Client: The chain I want to bind ends in an isoleucine, a greasy side chain at the tip of a charged tail. The target is the ribonuclease P protein component: MSTQKQQNTPNFKFPTKEKLKSRKLIGELFADGKSVSSYPVKLIYLPCSLQNTPLKVGVSVPKRNFKSAVDRNRIKRLLREGYRLNKHVIFNNIDKDFALLFLYLGKKMPDYAEIEKSVAEVLAKFYKKVNNEERI

My starting nanobody is: QLQLVESGGGLVQAGGSMRLSCAASGTSSVLEMGWHRQAPGKQRELVAKIFMVLTEYDDSVKGRFTISRDNTKNTVYLQMNSLKVEDTAVYYCAALPRSSTRPVYWGQGTQVTVSS

Computed backbone of the complex, before any changes:
Amino acid sequence: MSTQKQQNTPNFKFPTKEKLKSRKLIGELFADGKSVSSYPVKLIYLPCSLQNTPLKVGVSVPKRNFKSAVDRNRIKRLLREGYRLNKHVIFNNIDKDFALLFLYLGKKMPDYAEIEKSVAEVLAKFYKKVNNEERI
Amino acid sequence: QLQLVESGGGLVQAGGSMRLSCAASGTSSVLEMGWHRQAPGKQRELVAKIFMVLTEYDDSVKGRFTISRDNTKNTVYLQMNSLKVEDTAVYYCAALPRSSTRPVYWGQGTQVTVSS
């Protein structure tokens, strides 16, 4: 049976098919992607053909700002959680498929509230940029 | 279908404060909500809008008005402080549904009158 979207329940899942893993696509994101920012988070995005999902999403924390892999992995988990809990607003409301990469640009360990706010802000900015419609 | 119910309007003296509320009900998800106003003899104009955590304000109300939204109730609020006579208008709630092919939904409006 085909995968069905669950009606009246927000989609908070982040399945493997939505995870950005392709080295080629990540390279294209950095070379040709556009960005929006809400410090300490930057979102790079690139339209692409994904076939079975509207979004592929990755996260990155620069080693130069955080030498501990444990700290980087904690920040990455916070970024993924922020995306997972906010994705439902935009996930099925875009006309093209996109690769997305969230970058953490801060130099201090964030708490979740700070990360979630910044992730929600860059997602909202991304949505408004790619839909390019001012109806309200 | 989507229904919008505004509340909170009325009469207030200049320098005073007032809070408007607008609840969206129905089966449709709402992406963006906002407030417009129409003063006597003027065109309807944007006052403030909110999408997720992003807010936008008309320059004439920045610093005096605050828009907020309850993420779980599809309810938008407009806190209006330091009110001026020129803020007198009918205030309309607006909601943009999830689907880009559906129209913007409008409330019936609530009168705000600021007396000097």

Consultant: That isoleucine is the target's I136, and residues from all three of the binder's CDR loops gather around it. CDR2 also lies against a target helix, along A120 to K128. Numbering is sequential along each chain, not by an antibody scheme. All structures and changes in binding here are computed, not measured. Each step modifies the best design so far, the parent.

Client: The binder's L54 rests against target E121, A124 and K125. What is the expected outcome of L54I?

Consultant: Probably diminished binding, so leucine stays. The variant has no reliable pose. Isoleucine branches closer to the backbone and may fit less well against the helix.

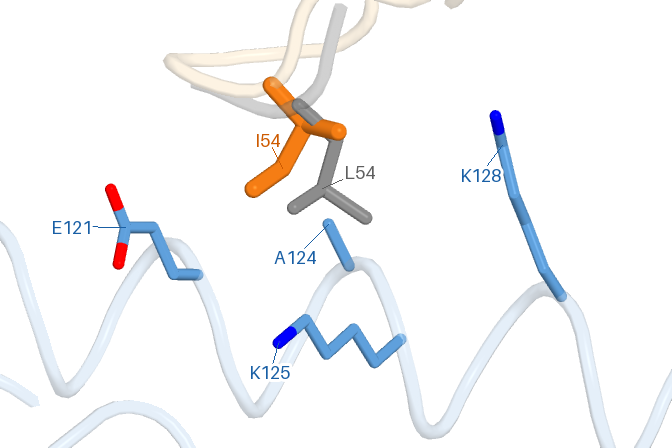
L54I beside target E121, A124, K125 and K128, with the old side chain gray, the new one orange and target residues blue. In every panel, a dashed line is a polar contact in that particular model; some don't hold up in repeat predictions, and the text doesn't count them.

Client: In CDR3, R98 leans on target N93, while S100 grazes target E133 and R135. Would R98N with S100P outcompete the parent?

Consultant: Yes, plausibly it would, and both carry forward. N98 hydrogen-bonds to target N93, while P100 makes no lasting contact. The binder's A94 gains packing on target I136, and its L31 leaves target Y127. A short amide may suit N93, and proline may stiffen the loop, but this step cannot separate them.

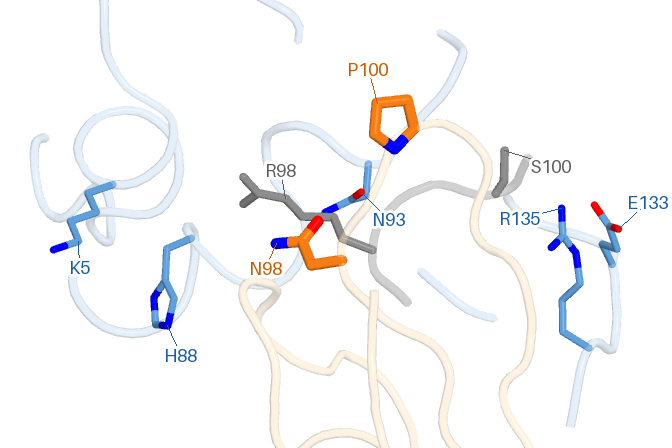
R98N and S100P with target K5, H88, N93, E133 and R135.

Client: The binder's R102 hydrogen-bonds to target Y127 and the N93 backbone, and through its own backbone to R135. Is R102Y predicted to damage binding?

Consultant: It isn't; predicted binding is stable, and the parent is kept. Tyrosine retains only the backbone bond to target R135, suggesting that arginine's side-chain bonds add little net benefit.

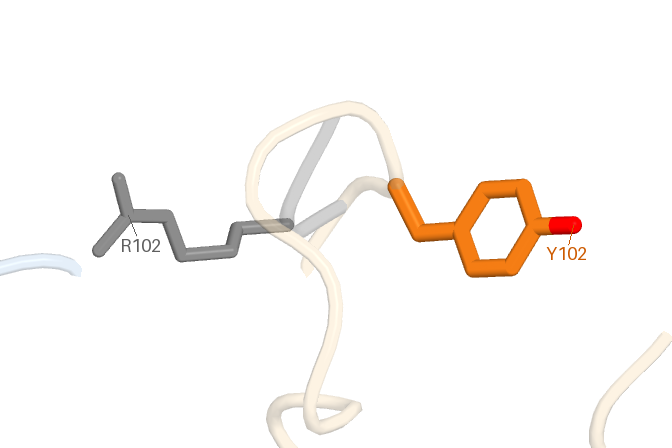
R102Y, with the old binder laid onto the new pose.

Client: The binder's F51 sits among target V89, A124, Y127 and K128, and its A94 touches target I136. Would F51V with A94E be expected to raise or lower binding?

Consultant: Lower it sharply, most likely, so neither is kept. No dependable pose emerges. Valine may underfill a hydrophobic patch, and glutamate may press a charge against I136; either could be responsible.

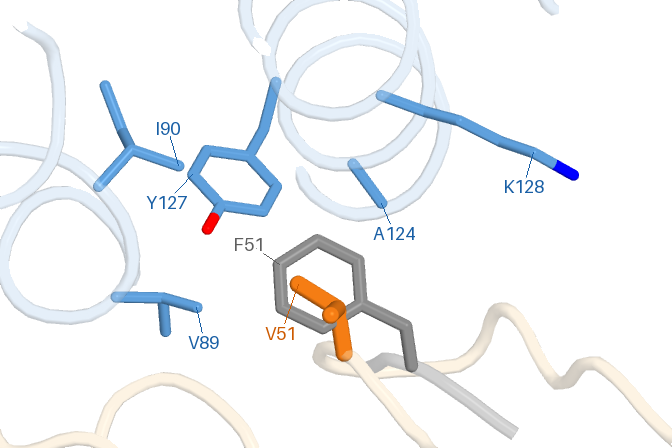
F51V with target V89, I90, A124, Y127 and K128.

Client: In CDR2, M52 covers target V89, A120 and A124, and V53 meets target A120 and E121. What would you expect from M52F with V53A?

Consultant: Expect weaker binding, likely; the parent stands. The new contacts are uncertain. A rigid ring might not fit where flexible methionine does, and alanine offers the helix less surface.

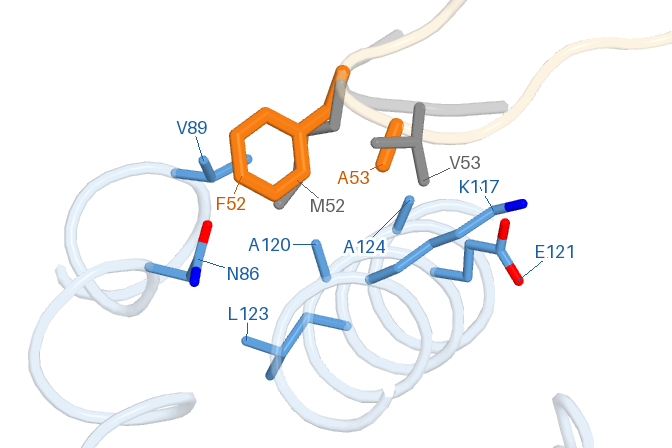
M52F and V53A with target N86, V89, K117, A120, E121, L123 and A124.

Client: I'm deciding whether to order A94M with L96V. Both binder positions touch target I136, and L96 also meets target R135. Better or worse?

Consultant: Much worse; predicted binding drops, and both are discarded. The variant cannot be placed with confidence. Enlarging one side chain while shortening the other could distort the cradle for the target's tail.

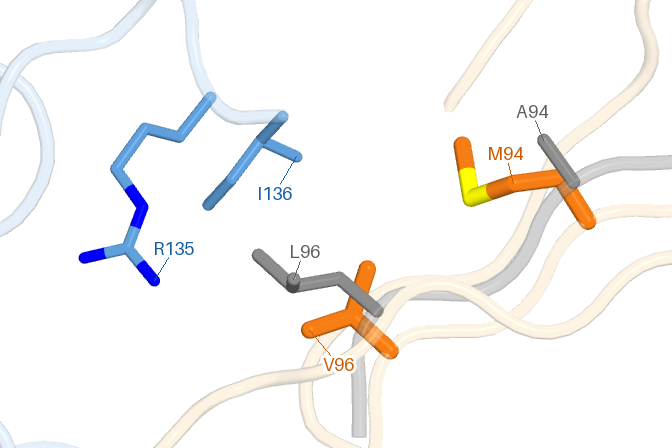
A94M and L96V with target R135 and I136.

Client: The binder's K49 forms a salt bridge with target E134, and both touches I136 and hydrogen-bonds to its backbone, though it lies near the target's like-charged K128. Binder V53 contacts target A120 and E121. What is the expected outcome of K49W with V53H?

Consultant: Probably greatly diminished binding, so the parent remains. There is no trustworthy pose to inspect. Tryptophan cannot replace lysine's charge at the tail, and histidine may be too bulky or polar against the helix.

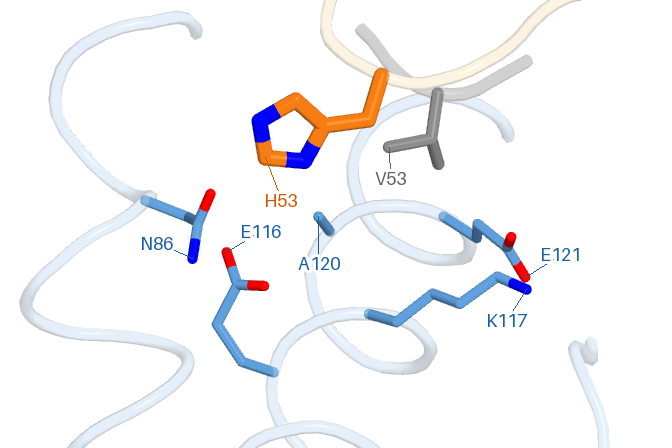
V53H with target N86, E116, K117, A120 and E121.

Client: The binder's T27 brushes target N8, and its L54 lies on target A124 and K125. Would T27Q with L54M outcompete the parent?

Consultant: No, plausibly it would lose, and neither is adopted. Both positions keep the same partners, so their contacts don't explain the loss. The binder's R102 does end up near target R135, a possible source of repulsion.

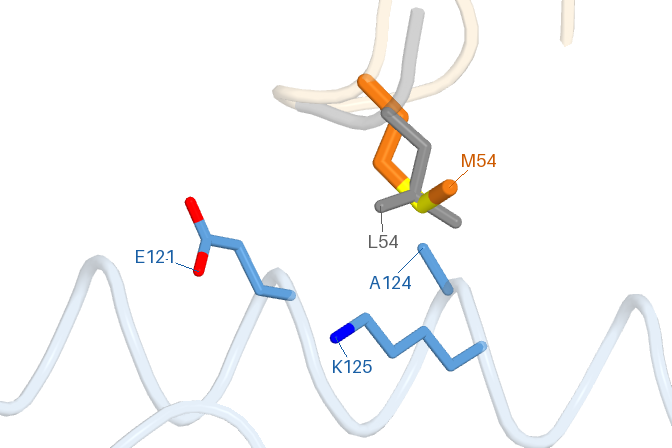
L54M with target E121, A124 and K125.

Client: The binder's T101 only skims target R135. Assess whether T101P is expected to damage binding.

Consultant: It isn't; computed binding holds steady, and the parent is unchanged. P101 has no persistent contact. Binder R102 gains contacts with target N93 and E133, and binder L31 regains target Y127. Meanwhile, target E134 loses its salt bridge to K49, and target R135 loses L96 and the R102 backbone bond. These shifts may cancel.

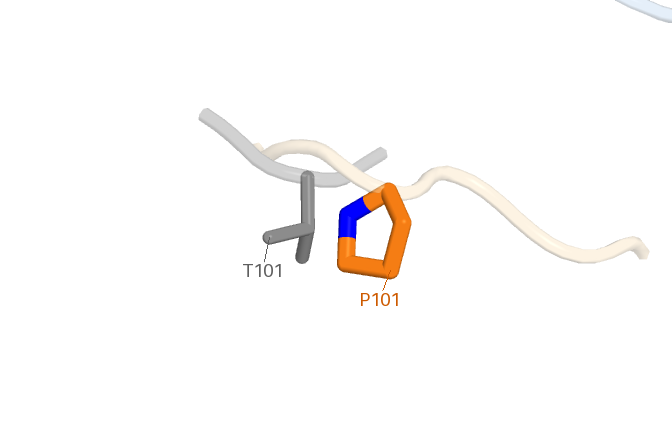
T101P in the binder.

Client: The binder's F51 contacts target V89, A124, Y127 and K128, while its S99 hardly reaches target N93. Is F51G with S99Q predicted to raise or lower binding?

Consultant: Lower it a great deal, most likely, so both are dropped. No convincing pose is found. Removing the whole side chain at 51 probably leaves a cavity, although S99Q could contribute.

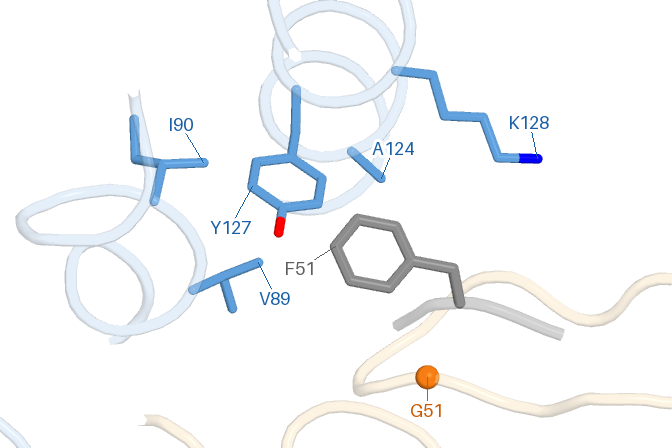
F51G with target V89, I90, A124, Y127 and K128.

Client: The binder's N98 hydrogen-bonds to target N93. What would you expect from the reversal, N98R?

Consultant: Expect weaker binding, likely, so N98 stays. Arginine both hydrogen-bonds to and rests on target N93. Elsewhere, binder L31 trades target V89 for Y127, and binder L54 picks up target E121. The contacts don't explain the decline, though ordering a long, charged side chain may be costly. With P100 held constant, this comparison favors asparagine in its own right.

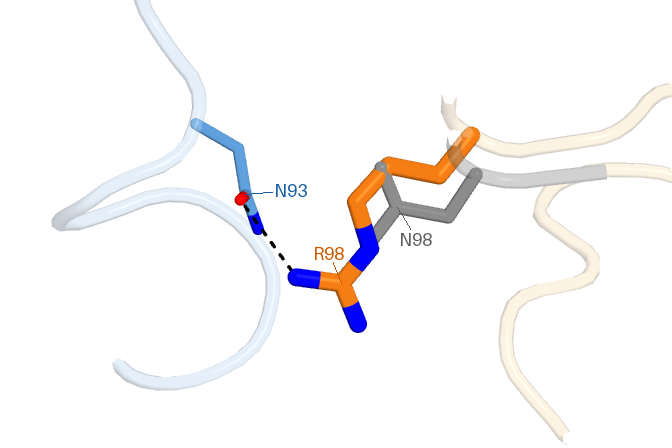
N98R with target N93, the old binder laid onto the new pose.

Client: I'm considering ordering F51D, which replaces the binder's ring amid target V89, A124, Y127 and K128. Is it predicted to bind better or worse?

Consultant: Far worse, by prediction, and it is not kept. Its pose is unresolved, but this substitution comes alone, so position 51 clearly matters. Even with target K128 nearby, a short acid seems a poor exchange for hydrophobic packing.

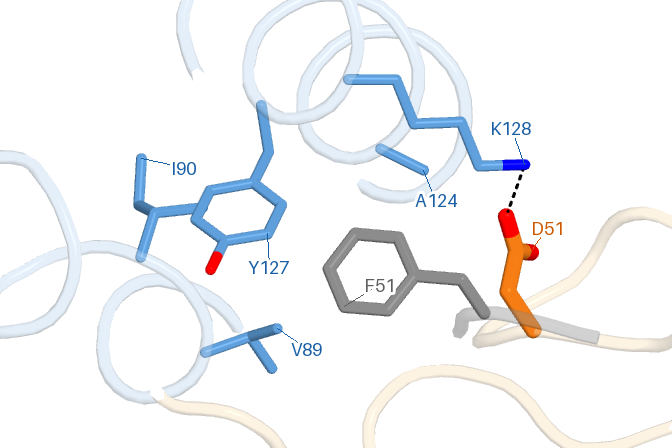
F51D with target V89, I90, A124, Y127 and K128.

Client: The binder's S29 has no regular partner, and its F51 occupies that same patch. What is the expected outcome of S29T with F51L?

Consultant: Probably improved binding, making this the new parent. L51 packs against target A124, Y127 and K128, though not V89, and T29 brushes target N8 and P10. Binder L31 regains target Y127, binder M52 reaches target L123, and binder N98 bonds to the target's H88 backbone. Leucine may fill the patch while letting its neighbors settle closer, but neither substitution can take sole credit.

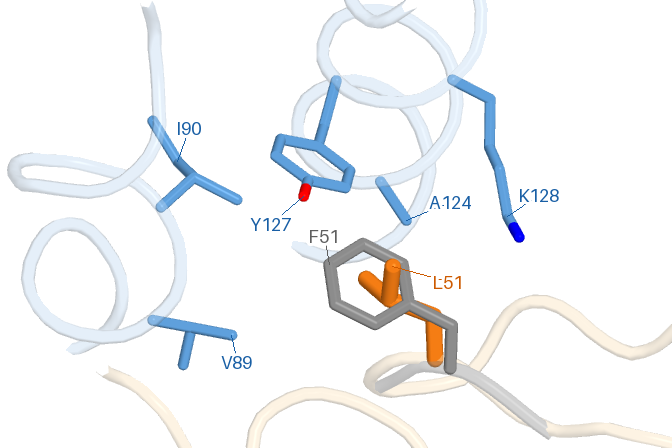
F51L with target V89, I90, A124, Y127 and K128.

Client: The binder's K49 holds target E134 and I136, close to K128. Its N98 hydrogen-bonds to target N93 and the H88 and V89 backbones, and rests on V89. Would K49Y with N98Q outcompete the parent?

Consultant: No, plausibly it would lose badly, so the parent stays. Y49 lies against target K128 but gives up the tail contacts, and Q98 only grazes its former partners. Binder M52 also loses target L123. Binder E32 and L46 gain packing on target K128 and I136, respectively, apparently too little to replace the lost salt bridge and hydrogen bonds.

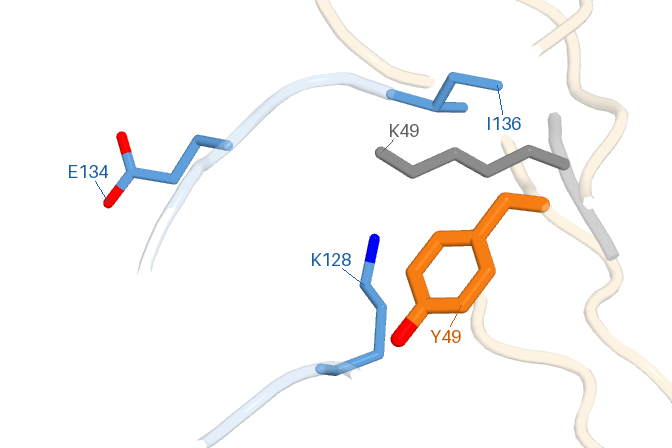
K49Y with target K128, E134 and I136.

Client: The binder's V30 makes no consistent contact with the target. Assess whether V30I is predicted to damage binding.

Consultant: It isn't; predicted binding improves greatly, and I30 joins the parent. It only brushes target V89, which hardly explains so large a gain. The extra carbon might help CDR1 settle into a favorable shape.

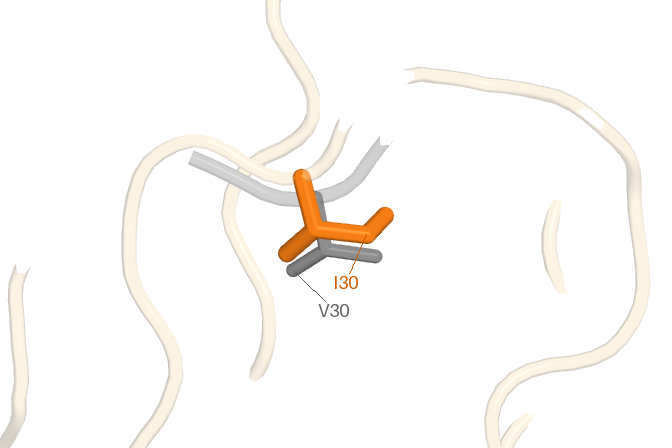
V30I in the binder.

Client: The binder's V53 sits against target A120 and E121. Would V53S be expected to raise or lower binding?

Consultant: Lower it steeply, most likely, so valine stays. Serine makes only glancing contact with target K117, A120 and E121. Despite the charges nearby, this spot seems to reward nonpolar packing, perhaps against alanine and the carbon stem of glutamate.

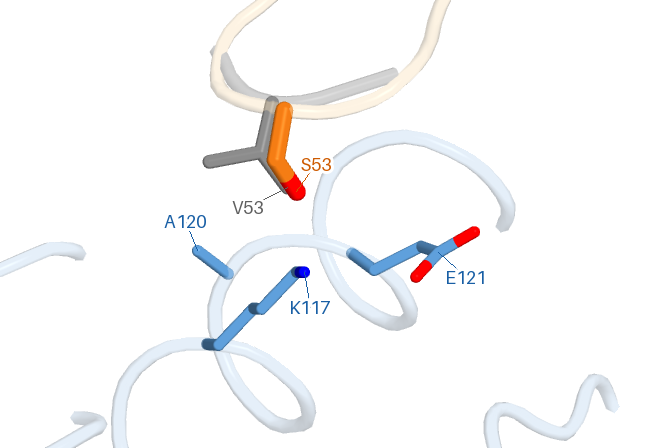
V53S with target K117, A120 and E121.

Client: The binder's S28 has no stable contact, while its L51 lies on target A124, Y127 and K128. What would you expect from S28T with L51H?

Consultant: Expect much weaker binding, likely; neither is retained. The pose is too uncertain to read. A polar ring in the hydrophobic patch is the likelier cause, in keeping with F51D, but S28T cannot be excluded.

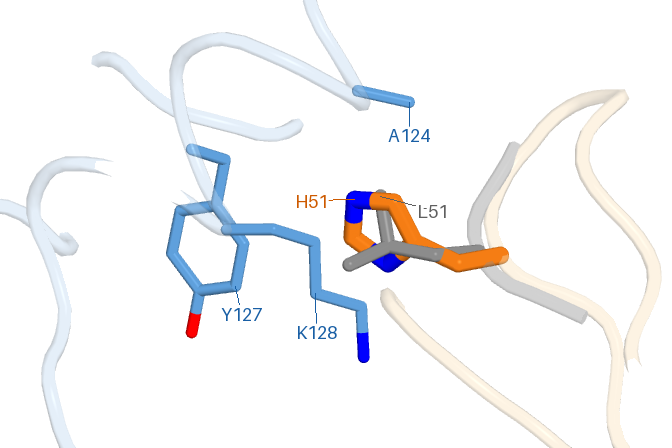
L51H with target A124, Y127 and K128.

Client: Which design comes out best overall?

Consultant: The one carrying S29T, V30I, F51L, R98N and S100P. It has a confidently modelled interface and is predicted to bind far better than the start. Its sequence is: QLQLVESGGGLVQAGGSMRLSCAASGTSTILEMGWHRQAPGKQRELVAKILMVLTEYDDSVKGRFTISRDNTKNTVYLQMNSLKVEDTAVYYCAALPNSPTRPVYWGQGTQVTVSS

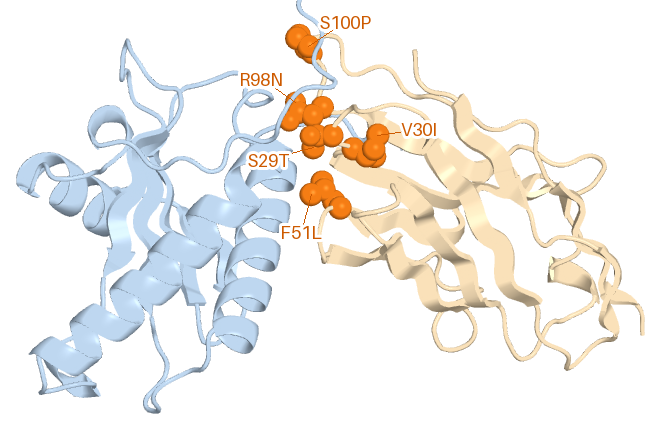
The final complex, with the target pale blue, the binder pale orange and side chains that differ from the start as orange spheres.

Client: So what does this target want from a binder?

Consultant: The predictions favor a hydrophobic run at binder positions 51 to 54, covering target V89 and the helix face from A120 to K128. Position 51 suits a substantial nonpolar side chain, leucine in the best design, followed by methionine, valine and leucine. Shape matters too, since even isoleucine at 54 falls short.

At the target's tail, they favor binder K49 pairing with target E134 and bonding to the I136 backbone, while binder A94, L96 and V104 surround that isoleucine. Binder E32 supplies a salt bridge to target K128, though no step probes it. Asparagine is preferred at binder 98, where it bonds to target N93 and the H88 and V89 backbones, and isoleucine at binder 30, despite little direct contact. Binder positions 101 and 102 look more forgiving.

Avoid aspartate at binder 51, serine at 53 and arginine at 98. With less certainty, because the evidence comes from paired substitutions, the predictions also discourage small residues or histidine at 51, aromatic rings at 49 or 52, and large or charged side chains at 94.